Fitting a nanobody to a helical site of aromatic and charged residues

A surface that mixes aromatic rings with charged groups poses a chemical problem: a binder must cover the rings without stripping the charges of water and leaving them unpartnered. Such a site lay on the helices of a dinitrogenase iron-molybdenum cofactor biosynthesis protein from Desulfonatronovibrio. All structures and binding effects described here were predicted by computation, and none was measured.

Target sequence: MAPFKNPENIRALVTVHDHNISPRFDHTLEVLIVEKSSDGRIVDRKNLLLSEPSAEEVCNIVQTESVRDVICGGLDEEFYQYLTWKKITVYDNIIGPVDSVLNAWQKNRLKQDKIFR

Starting nanobody: QVQLVESGGGLVQTGDSLRLSCAASGRDFSDYSMGWFRQAPGKERELVAAIQAFGGKTYYADFAKGRFTISRDNAKNMLYLRMSSLKPEDTAVYYCAASLGLHSKWRVSHVNYWGQGTQVTVSS

In silico complex, binder last:
């Protein structure tokens, strides 16, 4: 008898500007929270808007939304170290369209410092 | 959940020093950023000092710089505020505060747990 599977879904936070990864983490006004299943299918997505740019608030959303992976552009060392202390996988210095970047993330092929077209 | 209990307040004279303590009970004290706020009669509660969970970075309100020192002891689940060169305008109820979030400039809305407060009165 096969039990009901409840695979551990993985959530990513993506910093967004105009359909691209936001160039600077601390200048971000929009984040996208994406959840994928163990087979890589997107099972949920939601956009959150910030009232003002705040790297601290983005970090706090990571915690409140149970995010495992952060996908962003430029990221100051202070926040990189904080997120890694919280056991978050950080893909920083990403450049390109959100959809292209998410496709790579879904396939477990995303690496930091990548430029997408 | 964490519970916070302040102690060490009292009546002192201008120029005196005083050390406030905050005992935390509950799990995972080291995961919380900790802070001290104060509230004088008729005024809004204001940040005095904060110390981050990660890295121990400290922040001080302008009135506290050079006079107050925040510190924490994660092994004992304690937060401290050493206040020196006290002035009558430092008279207030002082509150221990804990936050799960990352904040350099704390606001009241950032606080997850508050202590009951301890009165500090500085006479001239």
């Amino acid at each position: 008898m096969a039990p009901f599977k409840n695979p551990e879904n993985i959530r990513a936070l993506v910093t967004v500007h105009d359909h691209n990864i936001s160039p600077r983490f601390d200048h971000t006004l929009e984040v996208l929270i994406v959840e994928k299943s163990s087979d890589g299918r997107i099972v949920d997505r939601k956009n959150l808007l910030l009232s003002e740019p705040s790297a601290e608030e983005v970090c706090n959303i990571v915690q409140t939304e149970s995010v495992r992976d952060v996908i962003c552009g430029g990221l100051d060392e202070e926040f990189y170290q904080y997120l890694t202390w919280k056991k978050i996988t950080v893909y920083d210095n990403i450049i390109g369209p959100v959809d292209s970047v998410l496709n790579a993330w879904q396939k477990n092929r995303l690496k930091q410092d990548k430029i997408f077209r | 959940q964490v519970q916070l209990v302040e102690s060490g307040g009292g009546l002192v004279q201008t120029g005196d020093s005083l050390r406030l303590s905050c005992a935390a009970s509950g799990r995972d004290f080291s995961d919380y950023s900790m802070g001290w706020f104060r509230q004088a009669p008729g005024k809004e509660r204001e940040l005095v000092a904060a110390i981050q969970a990660f890295g121990g970075k400290t922040y001080y309100a302008d009135f506290a710089k050079g006079r107050f020192t925040i510190s924490r002891d994660n092994a004992k689940n304690m937060l401290y505020l050493r206040m020196s060169s006290l002035k009558p305008e430092d008279t207030a109820v002082y509150y221990c505060a804990a936050s799960l979030g990352l904040h350099s400039k704390w606001r009241v809305s950032h606080v997850n747990y508050w202590g009951q407060g301890t009165q500090v009165t500085v006479s001239s």

Residues were numbered sequentially along each chain, without an antibody numbering scheme. The binder's CDR2 loop rested Ala53 on target Trp85, set Phe54 against target Gln81, Tyr82 and Trp85, and reached target Glu78 through Lys57. Its CDR3 loop engaged through Leu100, Leu102 and Ser104. Each variant was built on the best design so far, called the template.

The variant p.Lys57Asn + p.Leu102Ala + p.Ser104His altered both loops. Lys57 had formed a salt bridge with target Glu78, and Ser104 had hydrogen-bonded to target Glu56. Leu102 had lain against target Glu56, Cys59, Phe79 and Tyr82, its backbone bonded to Asn60. The edits were expected to hurt badly, and no reliable pose emerged. Losing a charge pair and nonpolar bulk together was a plausible cause.

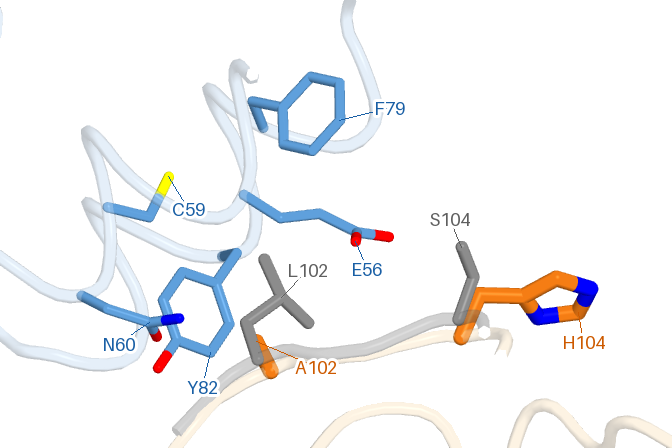
Edits p.Leu102Ala + p.Ser104His are laid onto the template's pose, with old side chains gray, new ones orange, and target Glu56, Cys59, Asn60, Phe79 and Tyr82 blue. These views use one predicted model apiece and draw its polar contacts as dashes; some don't hold up in repeat predictions, and the text doesn't count them.

In p.Gly55Phe + p.Arg107Lys, neither original residue had touched the target consistently. The pair was expected to help greatly, and this variant became the template. Phe55 lay against target Glu78, Phe79 and Tyr82, while Lys107 made no lasting contact. Binder Gln52 gained a hydrogen bond to target Glu56, although Lys57 lost its salt bridge and Leu102 left target Cys59 and Phe79. The new ring probably outweighed these losses by covering aromatic surface, but it was not tested alone.

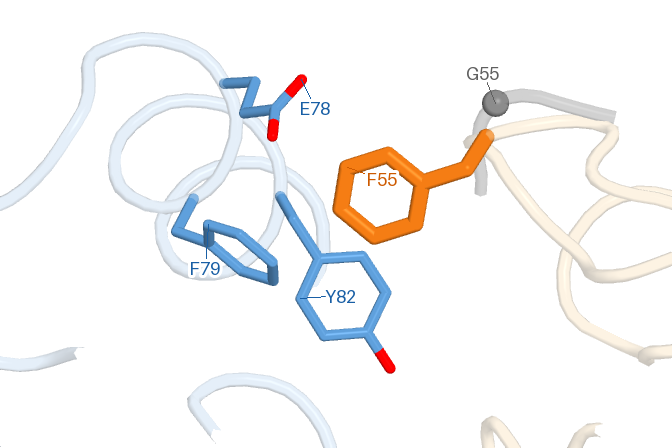
Edit p.Gly55Phe is shown beside target Glu78, Phe79 and Tyr82, with the old binder laid onto the new pose.

Next, p.Phe55Leu + p.Gly101Tyr + p.Leu102Thr replaced that ring, a glycine grazing target Asn60, and the leucine on target Glu56 and Tyr82. The combination was expected to hurt severely. The binder could not be placed with confidence, perhaps because packing side chains shrank while a tyrosine crowded the loop.

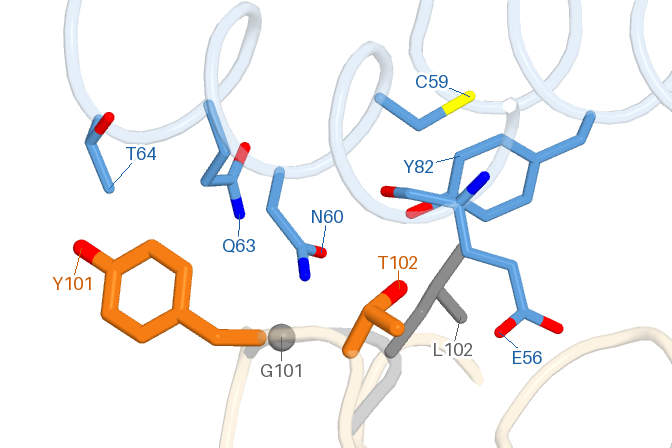
Edits p.Leu102Thr + p.Gly101Tyr are laid onto the template's pose near target Glu56, Asn60, Gln63 and Tyr82.

Before p.Asp31Gln + p.Leu102Ile, Asp31 in CDR1 had only brushed target Trp85 and Lys86, while Leu102 rested on target Glu56 and Tyr82. These edits were expected to help and were carried forward. Gln31 settled against target Trp85 and made a backbone hydrogen bond with Lys86, and Ile102 kept the leucine's contacts. Binder His103 now packed against and hydrogen-bonded to target Asn60, and binder Ser104 bonded to target Glu56. Better coverage of the tryptophan or a better-seated CDR3 could have explained the gain.

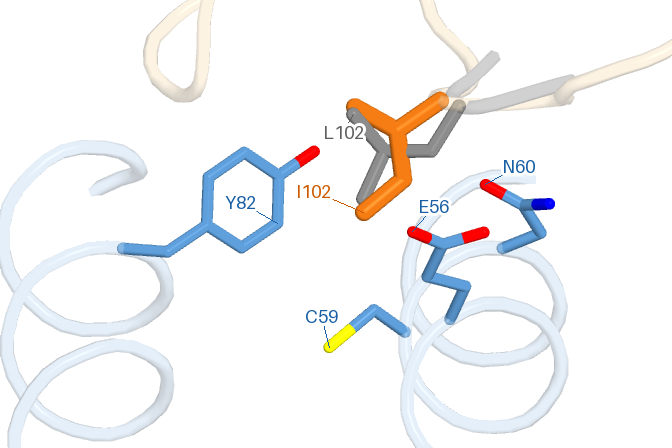
Edit p.Leu102Ile appears among target Glu56, Cys59, Asn60 and Tyr82.

The variant p.Ala53Gly + p.Ile102Leu removed a methyl group from a residue grazing target Trp85 and returned leucine to the position on target Glu56 and Tyr82. It was expected to hurt markedly. Gly53 made no lasting contact and Leu102 kept the same partners, but binder Gln52 and Ser104 lost their hydrogen bonds to target Glu56. Glycine may have loosened CDR2, though its share could not be separated from the leucine's.

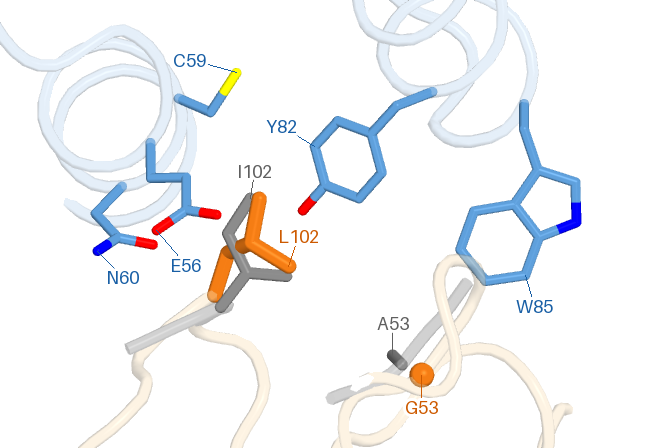
Edits p.Ile102Leu + p.Ala53Gly are drawn with target Glu56, Asn60, Tyr82 and Trp85.

In p.Ser30Asp + p.Phe54Leu + p.Phe55Pro, the serine had skimmed target Trp85, and the phenylalanines had together covered target Glu78, Phe79, Gln81, Tyr82 and Trp85. The changes were expected to hurt greatly. No dependable pose remained, probably because both rings were gone and proline constrained the backbone.

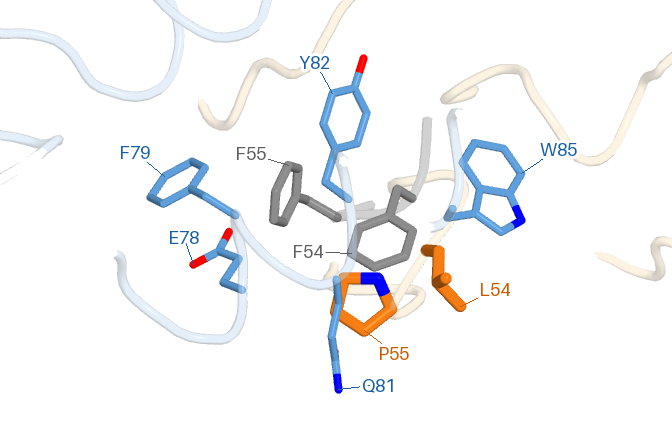
Edits p.Phe54Leu + p.Phe55Pro face target Glu78, Phe79, Gln81, Tyr82 and Trp85.

The pair p.Phe55Leu + p.Ile102Pro changed residues that both touched target Tyr82, with Ile102 also bonded through its backbone to target Asn60. This was expected to hurt badly, and the binder's placement became uncertain. Proline lacks an amide hydrogen and may have disrupted that bond, while leucine offered less surface than the ring.

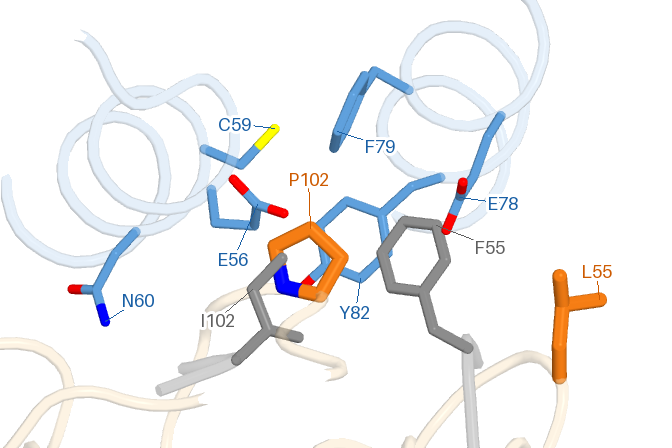
Edits p.Ile102Pro + p.Phe55Leu are shown with target Glu56, Asn60, Glu78, Phe79 and Tyr82.

With p.Gly101Met + p.Ile102Arg, long side chains replaced the glycine beside target Asn60 and the isoleucine on target Glu56 and Tyr82. They were expected to hurt severely, and no convincing complex formed. Arginine might in principle have paired with the glutamate, but the space probably suited compact residues.

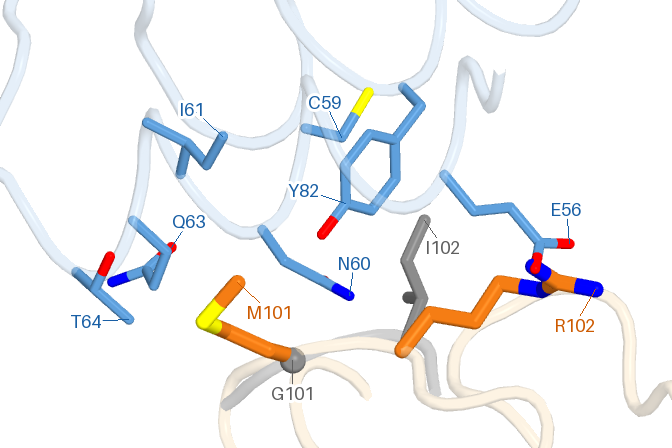
Edits p.Ile102Arg + p.Gly101Met are laid onto the template's pose near target Glu56, Asn60, Gln63 and Tyr82.

The variant p.Gln31Arg + p.Phe55Asp replaced the glutamine at target Trp85 and Lys86 and the ring on target Glu78, Phe79 and Tyr82. It was expected to hurt greatly. Arg31 sat near the positive target Lys86 and Asp55 near the negative target Glu78, suggesting repulsion at both places. Binder Gln52 and His103 also lost contacts, although Ser104 gained a backbone bond to target Glu56.

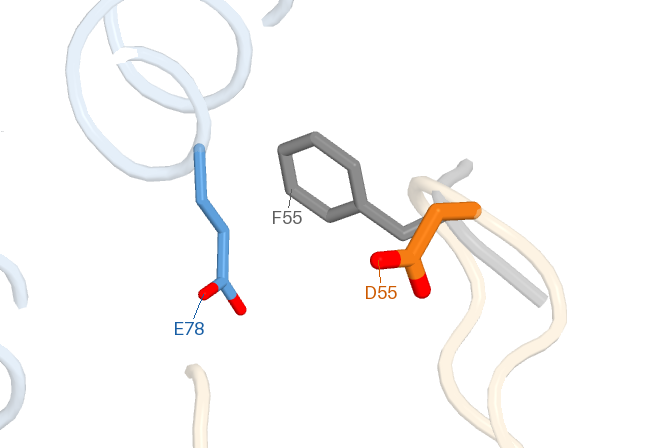
Edit p.Phe55Asp lies beside target Glu78, with the old binder laid onto the new pose.

In p.Phe55Val + p.Ile102Val, valines replaced the same ring and the isoleucine on target Glu56 and Tyr82. Together they were expected to hurt badly, leaving no trustworthy pose. Nonpolar character alone was apparently insufficient when both side chains lost reach.

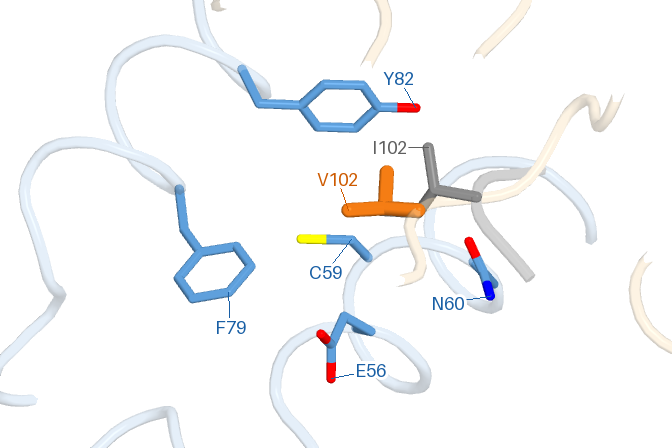
Edit p.Ile102Val is drawn with target Glu56, Cys59, Asn60, Phe79 and Tyr82.

The related p.Phe54Ile + p.Ile102Val combined that CDR3 edit with a change to the ring on target Gln81, Tyr82 and Trp85. This too was expected to hurt severely, and the pose was unresolved. Isoleucine may have matched the flat aromatic surface poorly, but the shared valine could have contributed to both results.

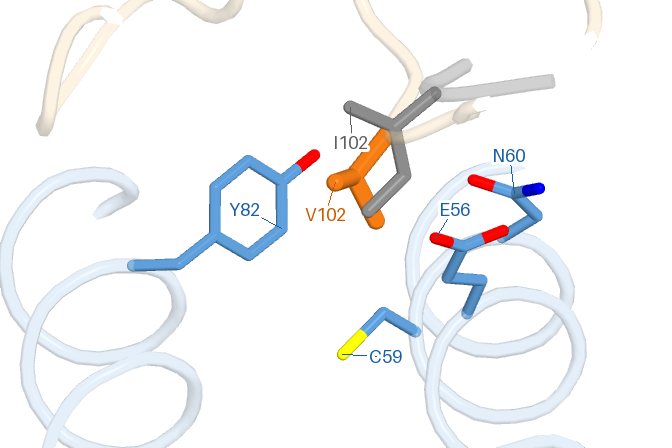
Edit p.Ile102Val appears beside target Glu56, Cys59, Asn60 and Tyr82.

Before p.Thr58Ile + p.His103Tyr + p.Ser104Asn, Thr58 had no regular target partner, His103 packed against and hydrogen-bonded to target Asn60, and Ser104 bonded to target Glu56. The set was expected to help, and it entered the template. Tyr103 lay against target Asn60 without the hydrogen bond, while Ile58 and Asn104 made no lasting contact. The backbone of binder Leu100 gained a bond to target Lys86, and binder Gln52 lost its bond to target Glu56. These contacts did not clearly explain the improvement.

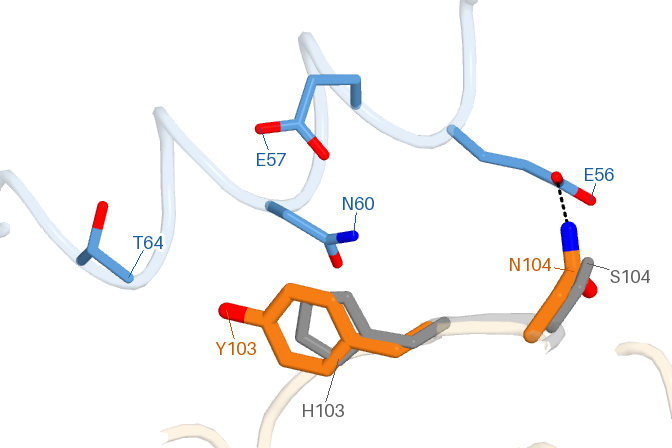
Edits p.His103Tyr + p.Ser104Asn are shown near target Glu56, Glu57, Asn60 and Thr64.

The variant p.Leu100Val + p.Gly101Pro altered the leucine bonded to target Lys86 and the glycine grazing target Asn60. It was expected to hurt greatly, and no reliable pose was found. A beta-branched residue followed by proline may have denied CDR3 the shape it needed.

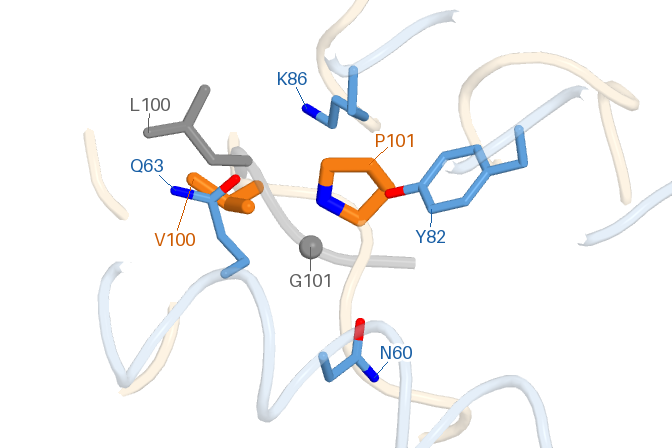
Edits p.Leu100Val + p.Gly101Pro are laid onto the template's pose beside target Asn60, Gln63, Tyr82 and Lys86.

In p.Ser30Asp + p.Phe55Leu + p.Asn104Arg, the serine had brushed target Trp85, the ring had covered target Glu78, Phe79 and Tyr82, and the asparagine had lacked a steady partner. The edits were expected to hurt markedly. Asp30, Leu55 and Arg104 only grazed target Trp85, Glu78 and Glu56, respectively, and binder Leu100 and Ile102 lost their backbone bonds. New contacts, including a restored salt bridge from Lys57 to target Glu78, apparently could not offset the lost packing and bonds.

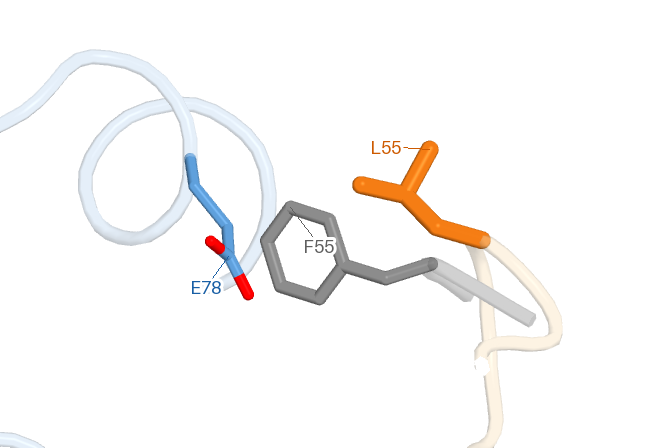
Edit p.Phe55Leu is drawn beside target Glu78, with the old binder laid onto the new pose.

The pair p.Phe54Trp + p.Phe55Lys exchanged both rings that touched target Tyr82. It was expected to hurt badly. Trp54 kept its predecessor's partners and added target Glu78, whereas Lys55 merely hydrogen-bonded to target Gln81. The pose shifted, separating binder Gln31 from target Trp85 and breaking the bond from Ile102 to target Asn60. The larger ring and fresh contacts elsewhere seemed unable to compensate.

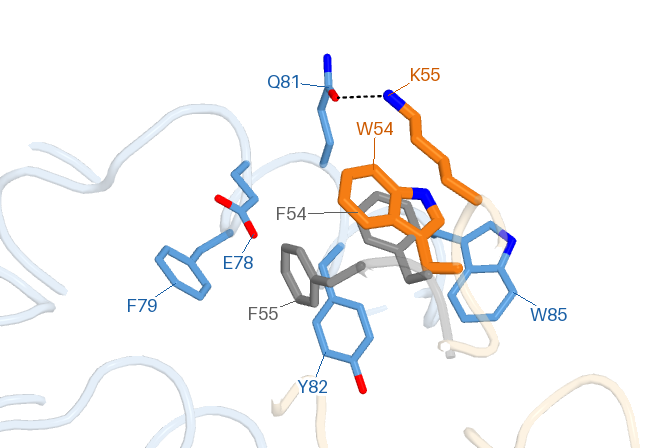
Edits p.Phe54Trp + p.Phe55Lys appear with target Glu78, Phe79, Gln81, Tyr82 and Trp85.

With p.Phe54Leu + p.Phe55Tyr, the ring on target Trp85 became aliphatic and the ring on target Phe79 gained a hydroxyl. The result was expected to hurt severely, and the binder had no well-defined placement. Either lost aromatic packing or an awkwardly buried hydroxyl could have been responsible.

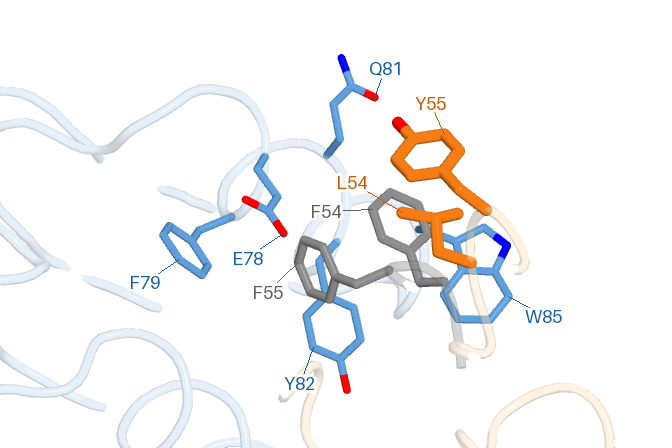
Edits p.Phe54Leu + p.Phe55Tyr are shown against target Glu78, Phe79, Gln81, Tyr82 and Trp85.

The best design thus carried p.Asp31Gln + p.Gly55Phe + p.Thr58Ile + p.Leu102Ile + p.His103Tyr + p.Ser104Asn + p.Arg107Lys. Together these were expected to help greatly relative to the start, and the interface was modelled with confidence.

Final nanobody: QVQLVESGGGLVQTGDSLRLSCAASGRDFSQYSMGWFRQAPGKERELVAAIQAFFGKIYYADFAKGRFTISRDNAKNMLYLRMSSLKPEDTAVYYCAASLGIYNKWKVSHVNYWGQGTQVTVSS

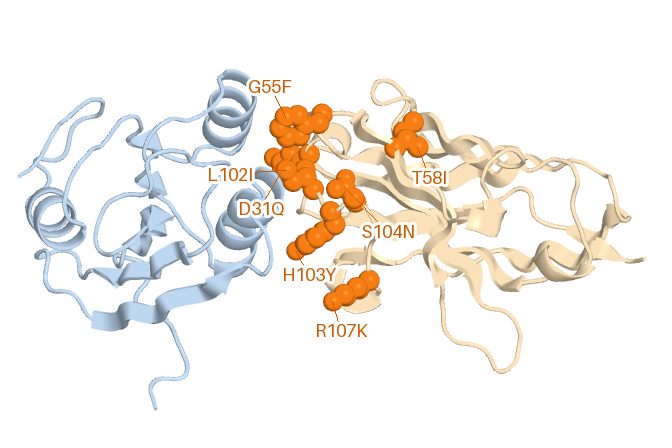
The final complex shows the target in pale blue, the binder in pale orange, and side chains that differ from the start as orange spheres.

The predictions favored phenylalanine at binder positions 54 and 55, covering target Phe79, Tyr82 and Trp85, with a neutral Gln31 also on the tryptophan. In CDR3 they favored a medium-sized nonpolar residue at 102, isoleucine in the best design, resting on target Glu56 and Tyr82 and bonded through its backbone to Asn60. Support came from Tyr103 on target Asn60, the Leu100 backbone on target Lys86, and a salt bridge from Lys57 that now reached target Glu56. Although edits were only tried in combination, the predictions argued against replacing either phenylalanine, shrinking or charging position 102, adding bulk at Gly101, putting proline in these loops, or placing like charges beside target Glu78 and Lys86.